Biochemist: The target is an ArsR family transcriptional regulator from Actinomycetes: MTTSPPGNGPGDLGDLGDLSGDELVRVLATLANPHRLRVVAALARERMYVSELARALGISRALLQVHLRKLEAAGLVTARVEVSQDGKAMKFYEVNRFAIELTPEAVEAAERTLTPPGDGPGGETKGSK

The starting minibinder is: SPEKEELLRTILRLEILVLRIADIAFDIMIALNVSDGEIQRFQRGIDSINDALDEIRDEVEAQ

Folding the sequences together gives this model.
């Protein structure tokens, strides 16, 4: 198994070949949603504030926040806070650069680092009853 | 004035705390599969808090 640390700043995903199988599954599941693909595509063109992004996508700010939290949890976008000229905290998002080369060989390698299904160590058996 | 600047900095810190609390709440609501209507109600509450902070900032700036 070949791994490298993420070589980038906070929230930068880096080369996806460095991800565990579990991380790869999370990234793929997160991208398997049309709203989230549109969010990533919009942010790939330029960083955006939440209000701008909601207007561009034609969805409510509340729904957009849910998608942004899911994307951020997967490491695909980064939230940053800036102070405007008016002295206000303004939150904007930018995409973390990523590239996925998905082949059967890459899937075989990722499978080796998947968390096995089941109870896991120290879980139910230690605390049951 | 130094007092005015400290008040403005405090308001900024409060705005950042509101952002952090909102993020925590959205993560919880996602985990609990909360309805879109309840999420919208929460967002409106956050907006109201930010509006109140904006009004306080305007009052401090006017001093």
């Amino acid at each position: 198994m070949t791994t490298s640390p993420p070589g980038n700043g906070p929230g930068d995903l880096g080369d996806l070949g460095d991800l565990s199988g579990d991380e790869l599954v999370r990234v793929l599941a997160t991208l398997a949603n049309p709203h989230r693909l549109r969010v990533v595509a919009a942010l790939a063109r330029e960083r955006m504030y939440v209000s701008e992004l909601a207007r561009a996508l034609g969805i409510s700010r509340a729904l957009l926040q849910v998608h942004l939290r899911k994307l951020e949890a997967a490491g695909l976008v980064t939230a940053r806070v800036e102070v405007s000229q008016d002295g206000k905290a303004m939150k904007f998002y930018e995409v973390n650069r990523f590239a996925i080369e998905l082949t059967p060989e890459a899937v075989e390698a990722a499978e080796r680092t998947l968390t096995p299904p089941g109870d896991g160590p120290g879980g139910e058996t230690k605390g049951s009853k | 004035s130094p007092e005015k600047e400290e008040l403005l900095r405090t308001i900024l810190r409060l705005e950042i705390l509101v952002l952090r609390i909102a993020d925590i709440a959205f993560d919880i609501m996602i985990a609990l599969n909360v309805s879109d209507g309840e999420i919208q109600r929460f967002q409106r509450g956050i907006d109201s808090i930010n509006d109140a902070l904006d009004e306080i900032r305007d009052e401090v700036e006017a001093q």

Structural biologist: Every structure and outcome here comes from computational prediction, not from measurement.

Biochemist: Would changing the binder by Phe26Tyr be expected to raise or lower binding?

Structural biologist: Raise it, most likely, and by a lot. On the binder's first helix, Phe26 lies against the target's Gln65 and Arg69. Tyrosine keeps both and adds target Val66, although binder Ile39 loses target Ala62. The hydroxyl may suit this partly polar surface. This variant becomes the current lead.

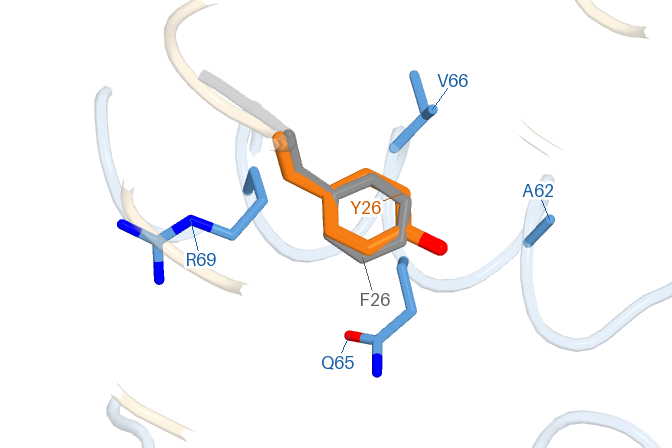
Phe26Tyr, with the old side chain gray, the new one orange, and target Ala62, Gln65, Val66 and Arg69 blue. Only one of the repeated predictions is pictured each time, with dashes for its possible hydrogen bonds; the text goes by what most predictions agree on, which may be fewer bonds.

Biochemist: Does the Asp27Gln variant bind less or more avidly than the current lead?

Structural biologist: Far less avidly, by prediction. Asp27 forms a salt bridge with target Arg69, whereas glutamine finds no lasting partner, suggesting that the charge matters. Packing also disappears between binder Asp23 and target Arg69, and between binder Tyr26 and target Val66.

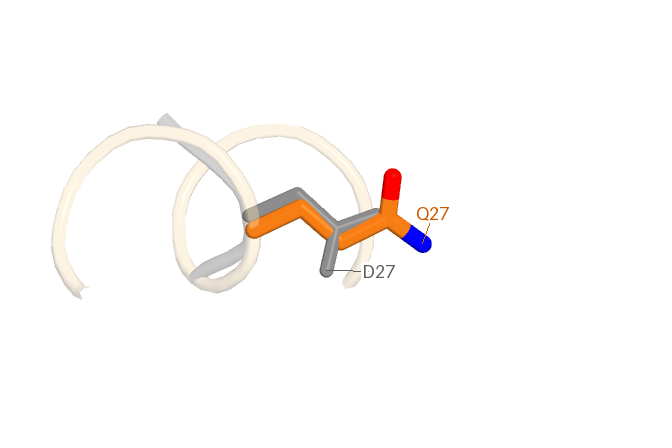
Asp27Gln, with the old binder overlaid on the new pose and no target residue near enough to draw.

Biochemist: What happens when the binder carries Glu15Arg?

Structural biologist: Predicted binding deteriorates sharply. Glu15, on the first helix, hydrogen-bonds to the backbone of Ala89 in a target strand. Arginine's side chain cannot accept such a bond, which may be why the variant cannot be placed reliably on the target.

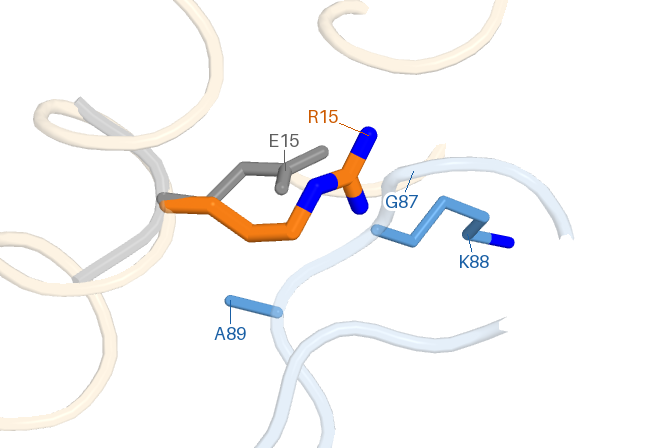
Glu15Arg overlaid on the earlier pose, beside target Gly87, Lys88 and Ala89.

Biochemist: Judge Asp47Gln: does binding drop?

Structural biologist: Yes, it drops steeply in the model. On the second helix, Asp47's salt bridge with target Arg61 becomes a hydrogen bond. Binder Gln43 gains contact with that arginine, while binder Tyr26 loses target Val66. These contacts leave the cause unsettled.

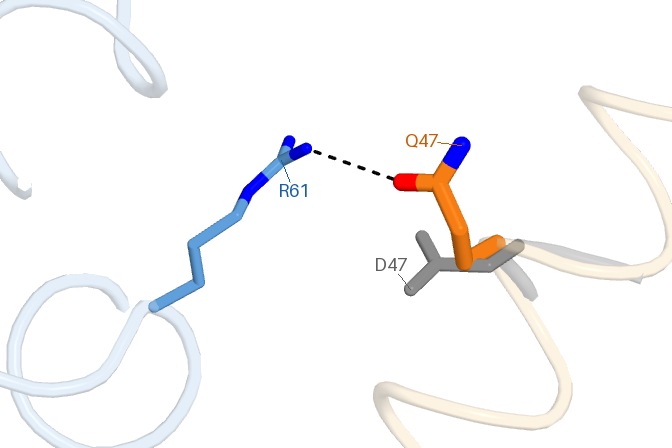
Asp47Gln beside target Arg61.

Biochemist: Does Glu15Met represent an improvement?

Structural biologist: No, a large predicted regression, with no dependable bound arrangement. Methionine has roughly glutamate's reach but lacks its carboxylate, so it probably cannot replace the bond to the target's Ala89 backbone.

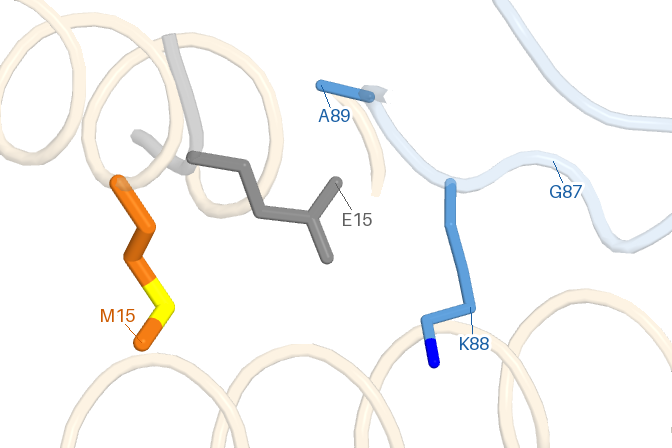
Glu15Met superimposed on the earlier pose, near target Gly87, Lys88 and Ala89.

Biochemist: With Leu12Tyr, would the binder hold on more firmly?

Structural biologist: No, much less firmly, as modelled. Both side chains reach from the first helix to target Val83 and Ala89. Binder Ile16 gains target Val81, but binder Tyr26 loses target Val66. Perhaps the bulky ring fits this small nonpolar patch only by shifting the helix.

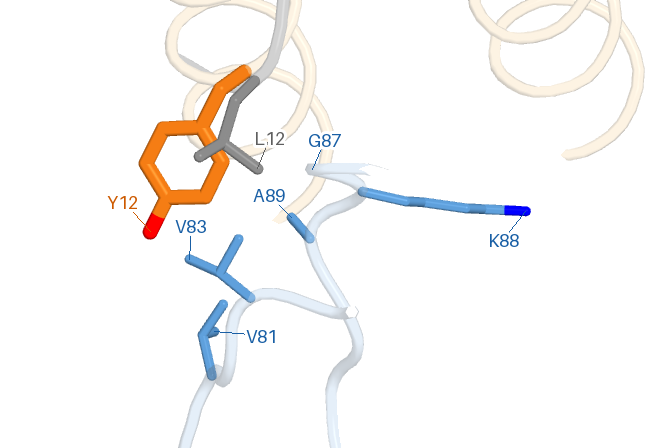
Leu12Tyr with target Val81, Val83 and Ala89.

Biochemist: Should Leu19Glu raise or lower binding?

Structural biologist: The prediction lowers it greatly. In the starting design, Leu19 on the first helix rests against the target's strand residues Val81 and Lys91. With glutamate, the binder's placement becomes uncertain. Burying a charge beside valine plausibly costs more than the nearby lysine repays.

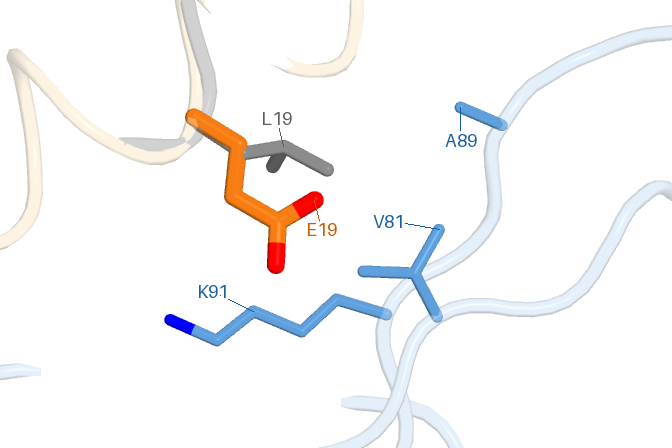
Leu19Glu overlaid on the earlier pose, with target Val81, Ala89 and Lys91.

Biochemist: Does the Asn33Gln variant bind less or more avidly?

Structural biologist: About equally avidly, as computed. Neither amide at this binder loop position keeps hold of the target, so the extra length seems unimportant. The current lead still carries only Phe26Tyr.

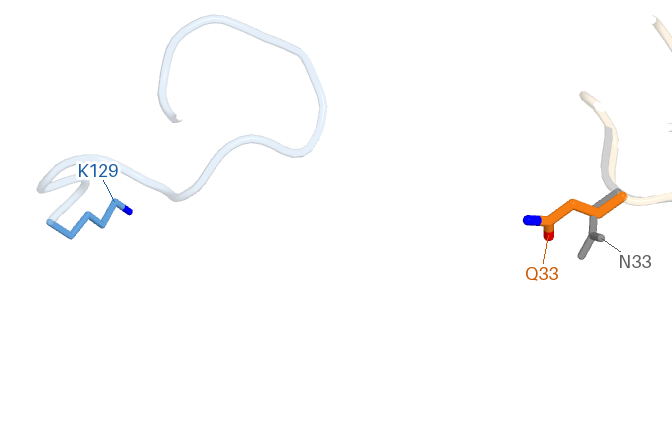
Asn33Gln with target Lys129.

Biochemist: What happens to binding with Glu61Lys?

Structural biologist: It is predicted to improve. The binder's Glu61, near the end of the second helix, has no stable target partner, while lysine hydrogen-bonds to the backbone of Asp86 in a target loop. A positive charge may also be more welcome near that acidic residue. The change joins Phe26Tyr in the current lead.

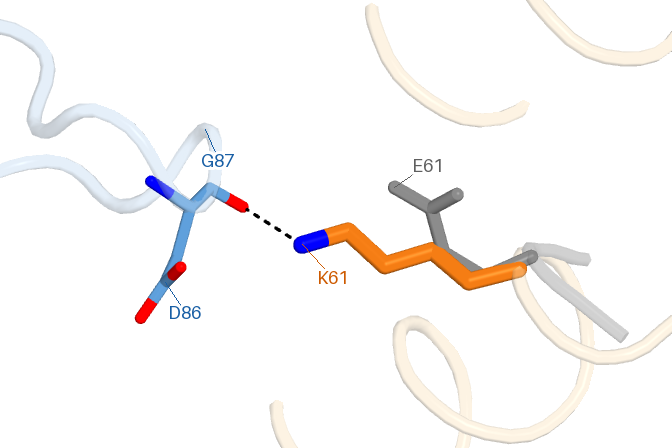
Glu61Lys beside target Asp86 and Gly87.

Biochemist: Judge the Leu19Ile trial: does binding drop?

Structural biologist: No, it holds steady in the prediction. In the current lead, Leu19 contacts only target Lys91, and isoleucine touches target Val81 as well. These similarly sized hydrophobic residues appear interchangeable here, and leucine stays.

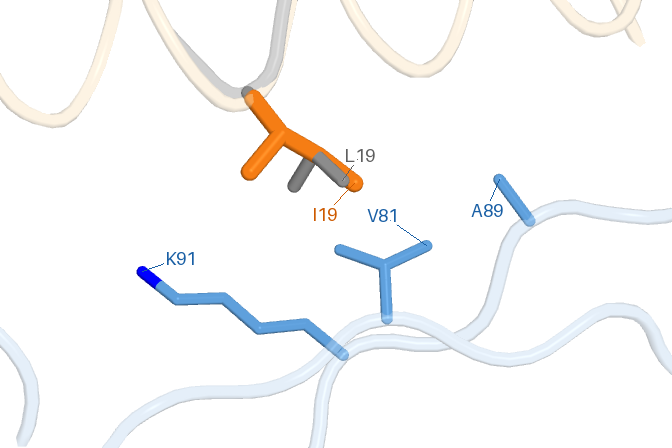
Leu19Ile with target Val81, Ala89 and Lys91.

Biochemist: Is Leu19Phe an improvement?

Structural biologist: No, modelled binding is neither better nor worse. The ring keeps leucine's contact with target Lys91 and spreads over target Val81, Ala89 and Met90. There seems to be room for it, but the broader contact brings no clear benefit, and the change is not kept.

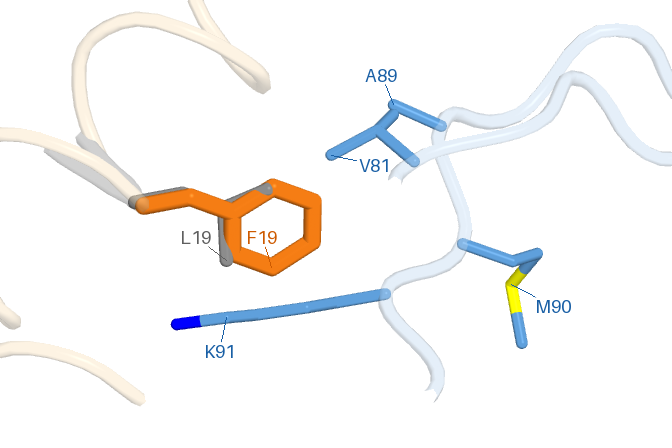
Leu19Phe with target Val81, Ala89, Met90 and Lys91.

Biochemist: Would Ile39Phe give a firmer hold?

Structural biologist: No, a much weaker one is expected. Either residue reaches target Val66 from the second helix, but with phenylalanine, binder Tyr26 no longer touches that valine. The two rings may compete for space.

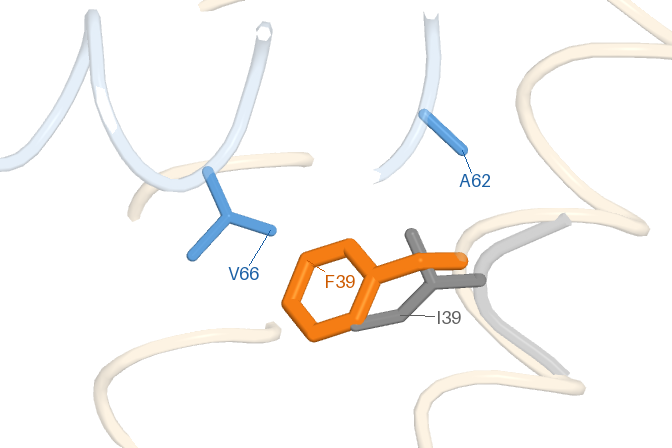
Ile39Phe beside target Ala62 and Val66.

Biochemist: Relative to the current lead, would Gln43Glu raise or lower binding?

Structural biologist: Lower it, according to the model. Gln43, on the second helix, sits against target Ala62. Glutamate retains that contact, hydrogen-bonds to the alanine's backbone, and adds packing and a salt bridge with target Arg61. However, binder Tyr26 loses target Val66. That loss, or the cost of stripping water from a charge, may outweigh the new bonds.

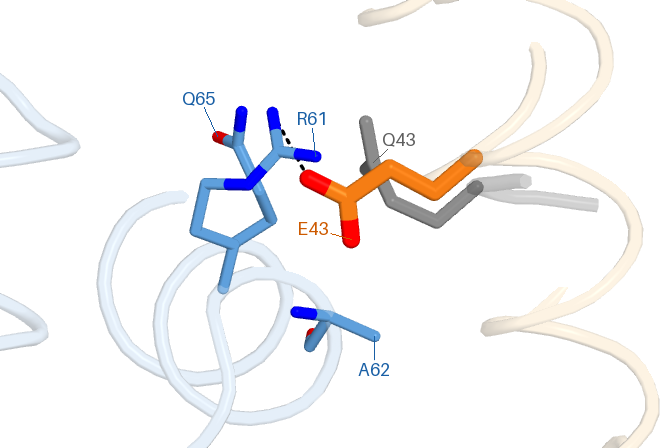
Gln43Glu with target Arg61, Ala62 and Gln65.

Biochemist: With Ala22Gln, is the target bound less or more avidly?

Structural biologist: More avidly, the prediction says. Ala22, on the first helix, makes no persistent target contact, and glutamine only grazes target Gln65. A longer polar side chain might complement that surface, but so faint a contact hardly explains the gain. The current lead takes on this change.

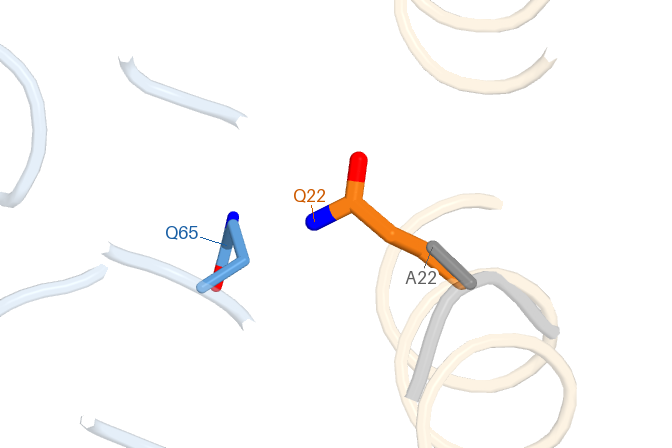
Ala22Gln beside target Gln65.

Biochemist: What does Glu15Leu do to binding?

Structural biologist: Computed binding deteriorates badly, and no trustworthy complex emerges. Leucine's side chain cannot make glutamate's hydrogen bond to the target's Ala89 backbone. Together with the arginine and methionine trials, this points to a need for a good acceptor here.

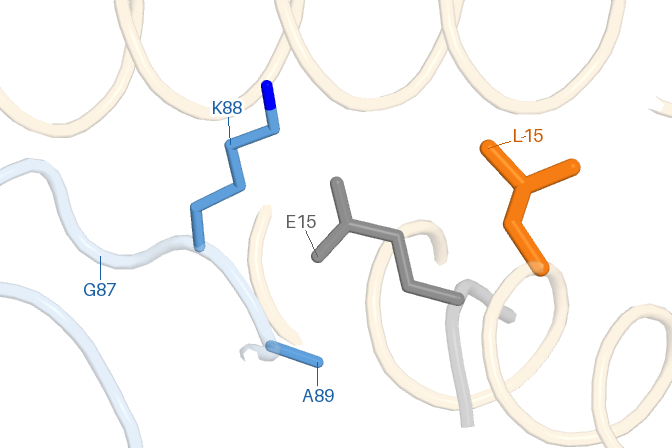
Glu15Leu superimposed on the earlier pose, with target Gly87, Lys88 and Ala89.

Biochemist: Judge Asp47Thr: does binding drop?

Structural biologist: No, it is predicted to hold about steady. Threonine gives up the salt bridge to target Arg61 and has no consistent target contact, while binder Gln43 now leans on that arginine. The bridge therefore looks dispensable, and lost charge alone cannot explain Asp47Gln. One difference is that binder Tyr26 keeps target Val66 here, though the current lead has also changed between those trials. Aspartate stays.

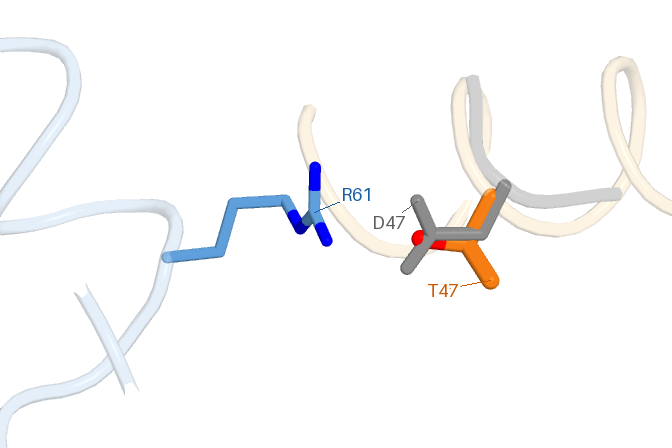
Asp47Thr with target Arg61.

Biochemist: Which design ranks best overall?

Structural biologist: The one combining Phe26Tyr, Glu61Lys and Ala22Gln, which has a confidently modelled interface and is predicted to bind far better than the start: SPEKEELLRTILRLEILVLRIQDIAYDIMIALNVSDGEIQRFQRGIDSINDALDEIRDEVKAQ

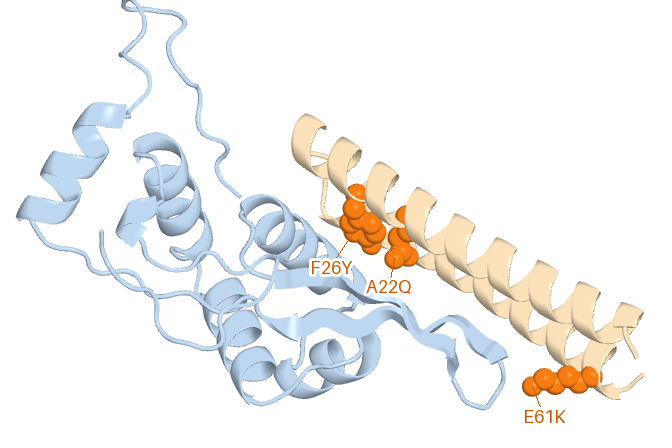
The final complex, with the target pale blue, the binder pale orange, and binder Gln22, Tyr26 and Lys61 as orange spheres.

Biochemist: What does this target want from a binder?

Structural biologist: Against the target's helical surface, the predictions favor tyrosine at binder position 26, with aliphatic Ile30 and Ile39 joining it around target Val66. The binder's acidic Asp23 and Asp27 pair with target Arg69, and Asp23 also with target Lys91.

Along the target's strands, they favor binder Glu15 for its backbone hydrogen bond, leucine at 12, and a hydrophobic residue at 19, whether leucine, isoleucine or phenylalanine. Binder Asp54 pairs with target Lys88, though no trial tests it. Lysine at binder position 61 and glutamine at 22 help, while 47 accepts aspartate or threonine.

The predictions disfavor replacing the binder's Glu15, or placing glutamine at 27 or 47, glutamate at 19 or 43, or aromatic bulk at 12 or 39. Several poorer variants lose the contact between binder Tyr26 and target Val66, so preserving it looks more useful than simply adding contacts elsewhere.